# Designing a minibinder for a bacterial four helix bundle protein

The target is a four helix bundle protein from bacteria.

Target sequence: MLLKEAWRKRRYKAAFVAKLNDAESEACETQVWLEFALKCSYVEEELAHRLERKYDHIIGQLVLMISEPEKWVIP

Starting minibinder sequence: RRWRKLSREILARLEEIIEDLREVLYIVDVAIRRADPKLKAVKKKEKKTGDEDVEKKAEKIKQAIKALDKIKEKLERILEIIEELSEFVKEELE

Modelled complex:
């Protein structure tokens, strides 16, 4: 019983972290496109700055969650 | 008891990310909506004058809209992932 529960929780953690890594990878790829769009686009400078800063904050939150595995693993 | 507290903390962070993603998507939509009529106006001027500088401006706006469309698509995919994780954590709190 306890061994089966430990196995399920370990699989759970791995799947959860894998999804977070997928999201972070997509976010980083999108950040490159955002930088390109801002340089080549007709987007107002203020709007471009707001979008870029908000987006960087999102990536930072994802990185923090991925880098704190202790918080995602329940002993 | 301990895992419930940690699960609530995880959920709170996921929900914050969801809110931020929705705000970013809104801003991207605004940017696209503002660029569309601008592109049309520049294209009208291009047809009337045939000016090479106007043609380059139209192409830059077109590329920016295309990039913003790609950004929107990627952000929607990210939001789906985070929402899926959020629902998963909510079910664990039941």
């Amino acid at each position: 019983m306890l061994l089966k529960e430990a196995w399920r929780k370990r699989r759970y953690k791995a799947a959860f972290v894998a999804k977070l890594n997928d999201a972070e990878s997509e976010a980083c790829e999108t950040q490159v496109w955002l930088e390109f769009a801002l340089k080549c686009s007709y987007v107002e400078e203020e709007l471009a700055h707001r979008l870029e800063r908000k987006y960087d904050h999102i990536i930072g939150q994802l990185v923090l969650m991925i880098s704190e595995p202790e918080k995602w693993v329940i002993p | 008891r301990r895992w419930r507290k940690l699960s609530r903390e995880i959920l709170a962070r996921l929900e914050e990310i969801i809110e931020d993603l929705r705000e970013v998507l809104y801003i991207v939509d605004v940017a696209i909506r503002r660029a569309d009529p601008k592109l049309k106006a520049v294209k009208k001027k291009e047809k009337k004058t045939g000016d090479e500088d106007v043609e380059k401006k139209a192409e830059k706006i077109k590329q920016a809209i295309k990039a913003l469309d790609k950004i929107k698509e990627k952000l929607e995919r990210i939001l789906e992932i985070i929402e899926e994780l959020s629902e998963f954590v909510k079910e664990e709190l039941e």

All structures and effects on binding described here come from computation rather than experiment.

Round 1. The binder mutations K60Q+E84Q are predicted to be tolerated. On the binder's second helix, E84 trades its salt bridge with target K19 for a hydrogen bond from glutamine, which suggests that a neutral polar partner can serve this lysine. Position 60 only grazes target C40 with either side chain. With no advantage to the pair, the starting design stays.

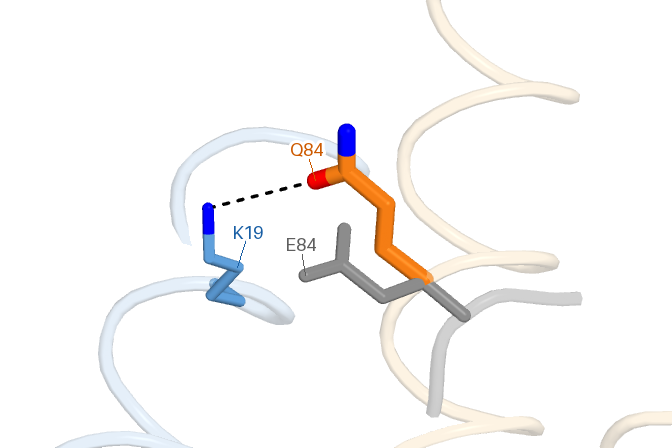
Binder mutation E84Q beside target K19, with the old side chain in gray, the new one in orange and target residues in blue. Dashes in these pictures mark polar contacts in a single prediction; the text follows the consensus of the predictions, so the two can differ.

Round 2. E23D+F88E is predicted to be harmless, but no improvement, and is not kept. The shorter D23, on the first helix, still forms a salt bridge with target K54. E88 packs against target Y12 as phenylalanine did, adding a hydrogen bond to it and a salt bridge with target K19. These gains may be offset elsewhere, since binder L75 leaves target T30 and binder R77 loses its salt bridge with target E26.

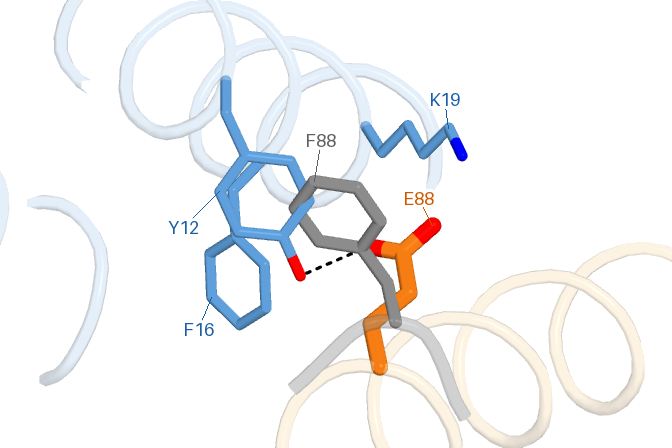
Binder mutation F88E with target Y12, F16 and K19.

Round 3. I17H+K38L is predicted to be severely damaging and is discarded. Binder I17 had packed against target Q61 and L62, while K38 only brushed target Y42, both from the first helix. The mutant cannot be placed reliably on the target, so its contacts are unknown. A polar ring may fit poorly where isoleucine lay, although the mutations were not tested separately.

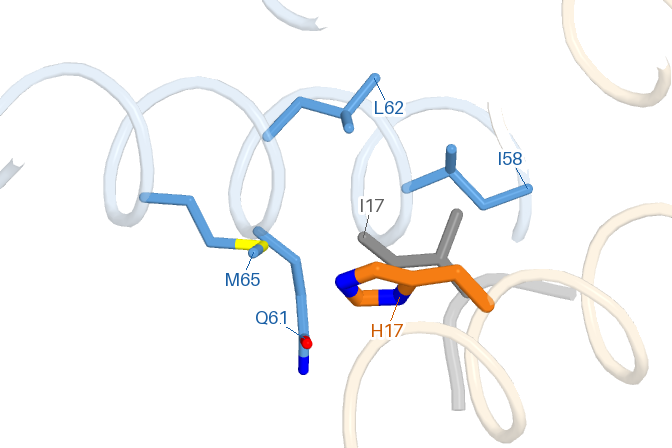
Binder mutation I17H with target I58, Q61, L62 and M65.

Round 4. D20N+V24F is expected to enhance affinity. In the middle of the first helix, V24 touched only target K54, whereas F24 spreads across target L51, K54 and Y55. N20 gives up aspartate's salt bridge with K54, but retains the hydrogen bond to target H57 and the packing on I58, and adds a hydrogen bond to Q61. Broader nonpolar coverage and the amide's ability to both donate and accept hydrogen bonds could each contribute. Both mutations are carried forward in the best design so far.

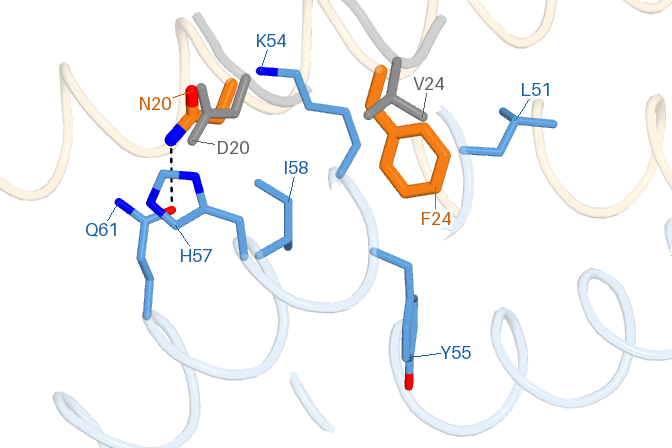
Binder mutations D20N and V24F with target L51, K54, Y55, H57, I58 and Q61.

Round 5. F24D+R34S is expected to hurt badly. No dependable binding pose emerges, and the pair is dropped. Aspartate replaces the ring that covered target L51, K54 and Y55 with a small charged group, which would be costly to bury. Farther along the first helix, serine removes the arginine that packed on target E44 and L47 and formed a salt bridge with E44. Either loss could be responsible.

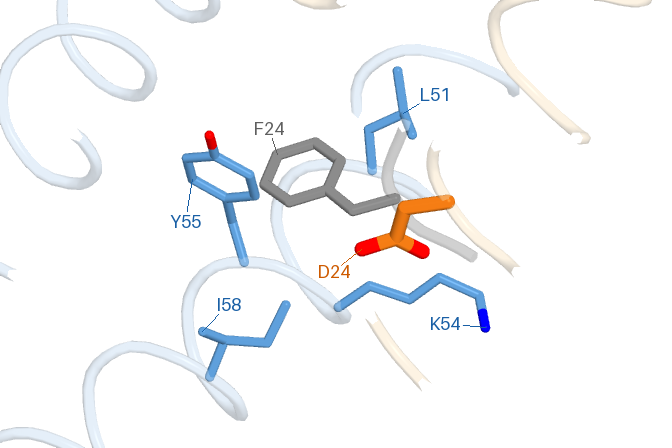
Binder mutation F24D with target L51, K54, Y55 and I58.

Round 6. F24V+L85V is expected to reduce affinity sharply. Back at valine, binder position 24 touches target L51 and K54 but no longer Y55. On the second helix, L85 had packed against target F16, K19 and L20, and V85 reaches only F16. Shrinking both side chains probably leaves two separate patches underfilled, so F24 and L85 stay.

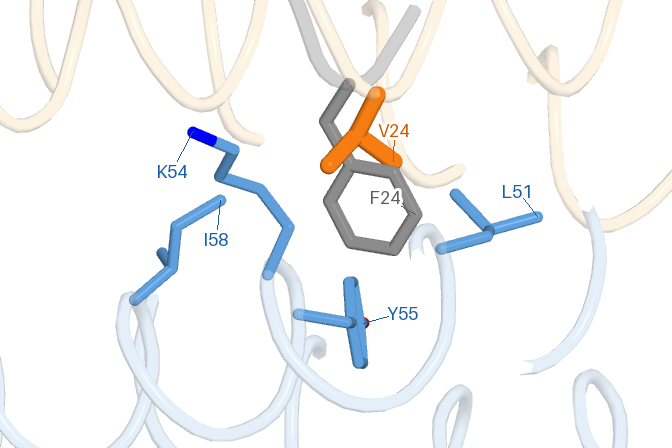
Binder mutation F24V with target L51, K54, Y55 and I58.

Round 7. E16A+R34Y is predicted to be harmful and is set aside. Position 16, on the first helix, hardly meets target Q61 before or after. The clearer change is at binder position 34, where tyrosine loses arginine's salt bridge with target E44 and its packing on E44 and L47, and merely skims Y42. As in round 5, the result is consistent with a useful positive charge opposite E44.

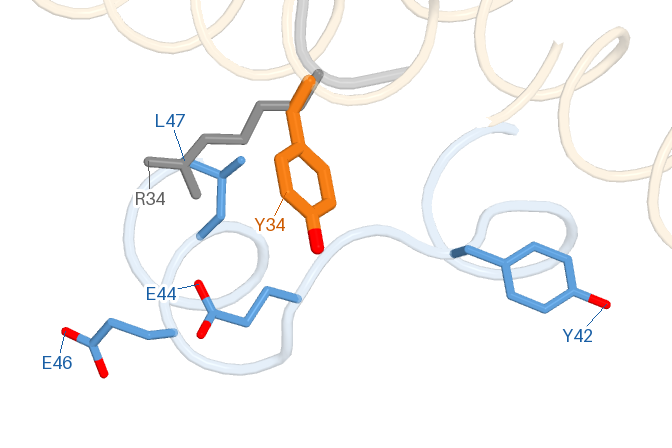
Binder mutation R34Y with target Y42, E44, E46 and L47.

Round 8. I71L+L85I, an exchange of isomers on the second helix, is predicted to be damaging. L71 keeps target T30 and L34 but loses W33. I85 touches the same target residues as leucine, F16, K19 and L20, so any cost there is not evident from its partners. Side-chain shape seems to matter even when size and hydrophobicity are unchanged. Neither mutation is retained.

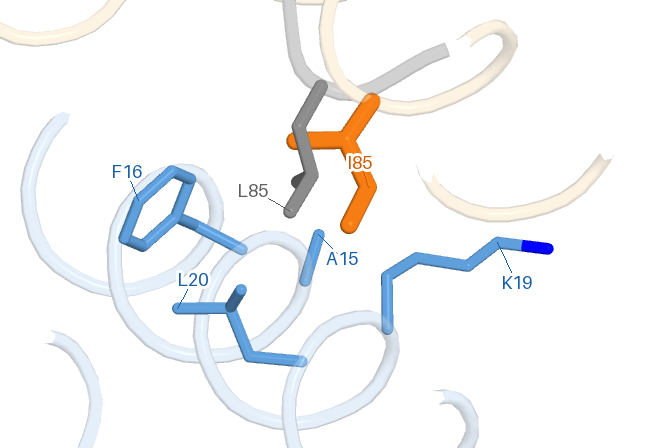
Binder mutation L85I with target A15, F16, K19 and L20.

Round 9. K57W+L85V is predicted to be very harmful and is rejected. Binder K57, on the second helix, had rested against target Y42, but the larger tryptophan finds no lasting contact. V85 touches target F16 and K19 and again misses L20. Both designs containing L85V fare much worse, which suggests that valine is too short here, though each carries another mutation.

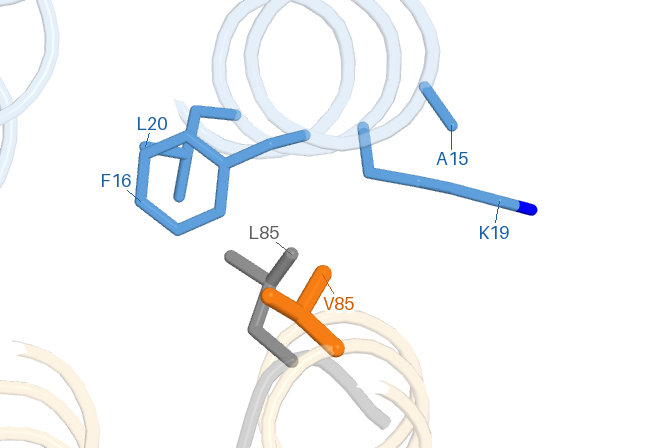
Binder mutation L85V with target A15, F16, K19 and L20.

Round 10. I10T+K74H is predicted to be advantageous. Early in the first helix, T10 preserves isoleucine's packing on target F16 and W72, while adding a hydrogen bond to the W72 backbone. Threonine is branched like isoleucine, and its hydroxyl offers a partner to a polar group beside these rings. On the second helix, H74 replaces lysine's salt bridges with target E26 and E29 by a hydrogen bond to E26, and still packs on E29. Nearby, binder R77 regains its salt bridge with E26, perhaps compensating. Both mutations join the best design so far.

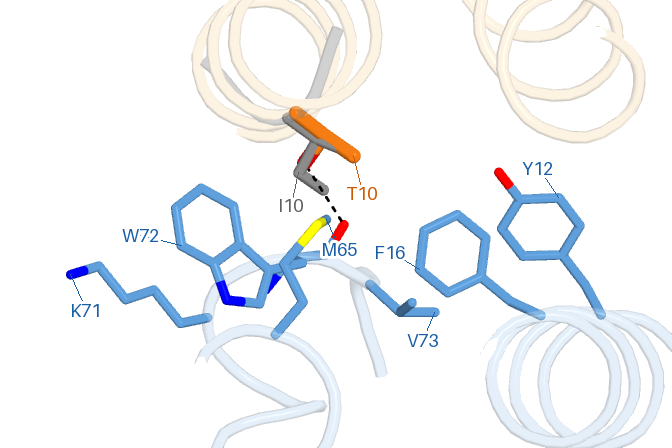
Binder mutation I10T with target Y12, F16, M65, K71, W72 and V73.

Round 11. E9R+R13M is expected to help, and both first-helix mutations are adopted. E9 had scarcely reached target W72, whereas R9 lies against it and donates a hydrogen bond to the backbone of target K71. M13 keeps arginine's packing on target M65 and W72 and extends it to Q61. A flexible, uncharged methionine plausibly suits this largely nonpolar surface, although its share of the gain cannot be separated from that of R9.

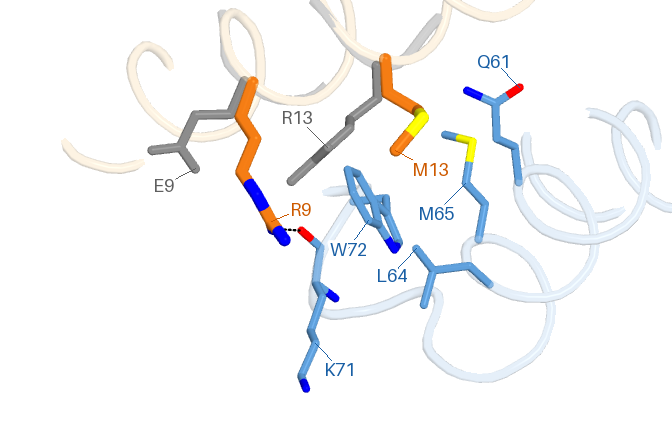
Binder mutations R13M and E9R with target Q61, L64, M65, K71 and W72.

Round 12. R1Y+L14W is expected to reduce affinity, so the best design so far is unchanged. Position 1, at the binder's tip, makes no stable target contact in either form. W14 retains leucine's contacts with target F16 and M65, and adds packing and a backbone hydrogen bond with W72. However, binder R9 loses its hold on target K71 and W72, and binder T10 leaves target F16. The bulky ring appears to gain contacts at its neighbors' expense.

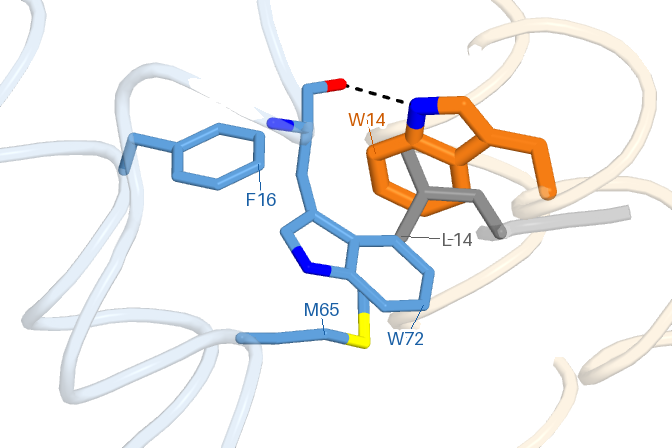
Binder mutation L14W with target F16, M65 and W72.

Round 13. W3D+I78F is expected to hurt and is not carried forward. D3 still touches target I74, but offers much less nonpolar surface than tryptophan. On the second helix, I78 packed on target E26 and A27, while F78 leaves E26 and reaches A23, A27, I58 and L62. Meanwhile, binder R34 loses its salt bridge with target E44. The larger ring may shift the binder's seating, or the loss of W3 may be the greater cost.

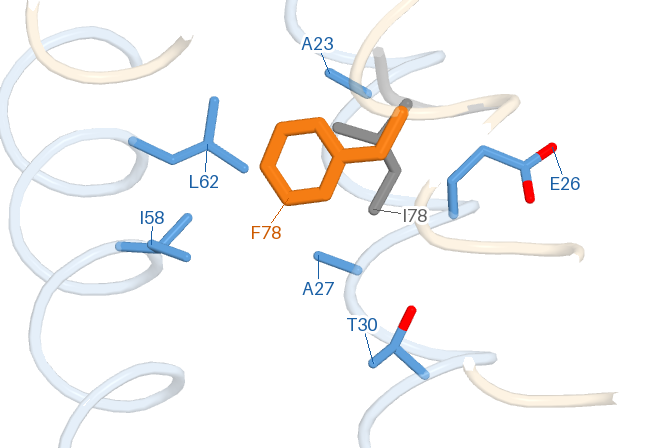
Binder mutation I78F with target A23, E26, A27, T30, I58 and L62.

Round 14. K70M+L85M is predicted to be tolerated, without a gain that would earn it a place. M70 lies on target W33 as lysine did, suggesting that this second-helix contact depends more on chain than on charge. M85 preserves leucine's packing on target F16, K19 and L20. Methionine has enough reach and, like leucine, lacks the branch next to the backbone found in valine and isoleucine, which may explain why it is accepted.

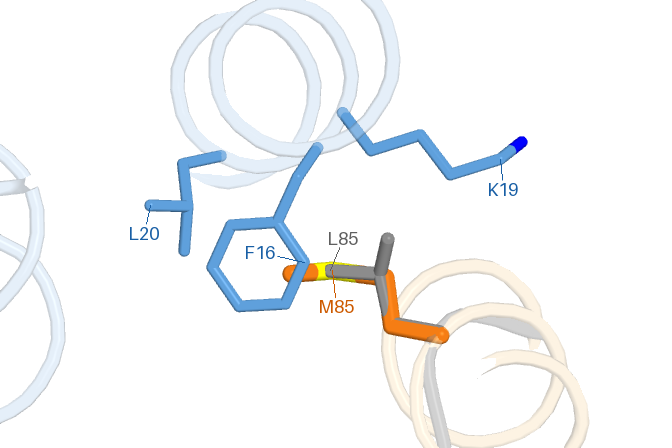
Binder mutation L85M with target F16, K19 and L20.

Round 15. I27V+A67K is predicted to be harmful, and the pair is abandoned. The smaller V27 still meets target R50 and L51. On the second helix, K67 keeps alanine's contacts with target F36 and A37 and adds W33. The losses appear on the first helix, where binder N20 and E23 lose interactions with target K54, and N20 also leaves I58. Lysine may crowd a site suited to alanine, but the contacts do not establish the cause.

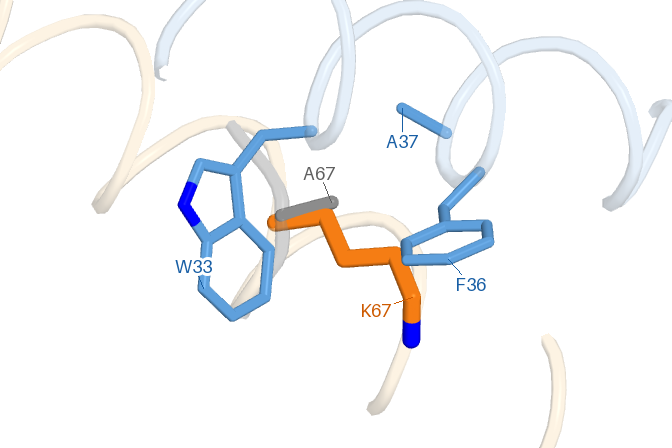
Binder mutation A67K with target W33, F36 and A37.

Round 16. V30R+K60S is predicted to be helpful, and both mutations are kept. Where binder K60 only grazed target C40, S60 hydrogen bonds to target S41 and to the backbone of S41 and Y42. A short hydroxyl side chain is well suited to a loop's exposed backbone. On the first helix, V30 had no persistent contact, and R30 sits near the like charge of target R50. The serine is therefore the likelier source of the gain, although it was not tested alone.

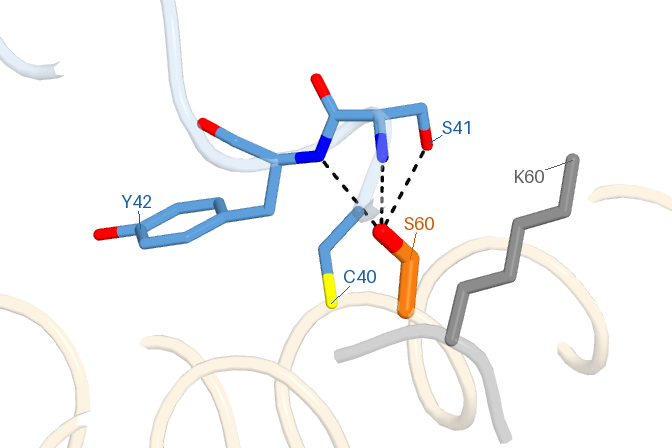
Binder mutation K60S with target C40, S41 and Y42.

The best design overall comes from round 16 and carries E9R+T10 in place of the original E9 and I10, together with R13M+D20N+V24F+V30R+K60S+K74H. Its interface is modelled with confidence, and it is predicted to bind far better than the starting design.

Final sequence: RRWRKLSRRTLAMLEEIIENLREFLYIVDRAIRRADPKLKAVKKKEKKTGDEDVEKKAESIKQAIKALDKIKEHLERILEIIEELSEFVKEELE

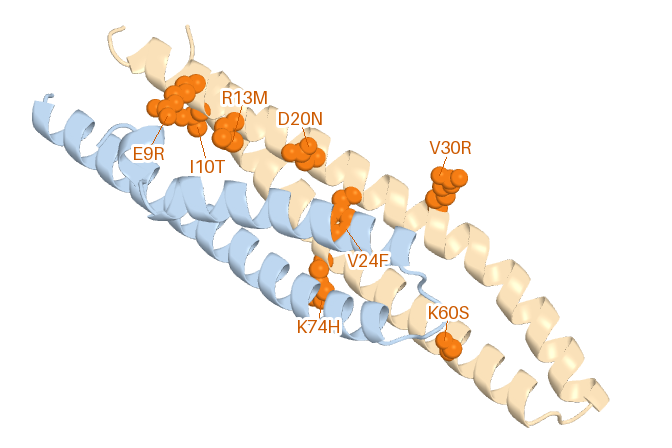
The whole final complex, with the target in pale blue, the binder in pale orange and side chains that differ from the start as orange spheres.

Against this target, the predictions favor two helices with closely fitted nonpolar side chains. On the binder's first helix, that means an aromatic ring at 24 over target L51, K54 and Y55, isoleucine at 17 against Q61, and methionine at 13 and leucine at 14 against M65. On the second, it means leucine or methionine at 85 for target F16, K19 and L20, isoleucine at 71 and 78, and probably alanine at 67 against target F36 and A37.

Around this packing, the predictions favor short polar side chains that make hydrogen bonds: binder T10 to the target W72 backbone, N20 to H57 and Q61, S60 to the loop at S41 and Y42, and H74 to E26. Arginine at binder position 9 packs on target W72, and an acid at 23 pairs with target K54. Arginine at 34 appears worth keeping, although its salt bridge with target E44 is absent from the final model. Binder positions 70, 84 and 88 seem more forgiving.

The predictions disfavor valine or isoleucine at binder position 85, small side chains at 24, histidine at 17, and extra bulk at 14, 67 or 78. Because mutations were made in pairs, each of these preferences is an inference, and a new contact is best judged together with what its neighbors lose.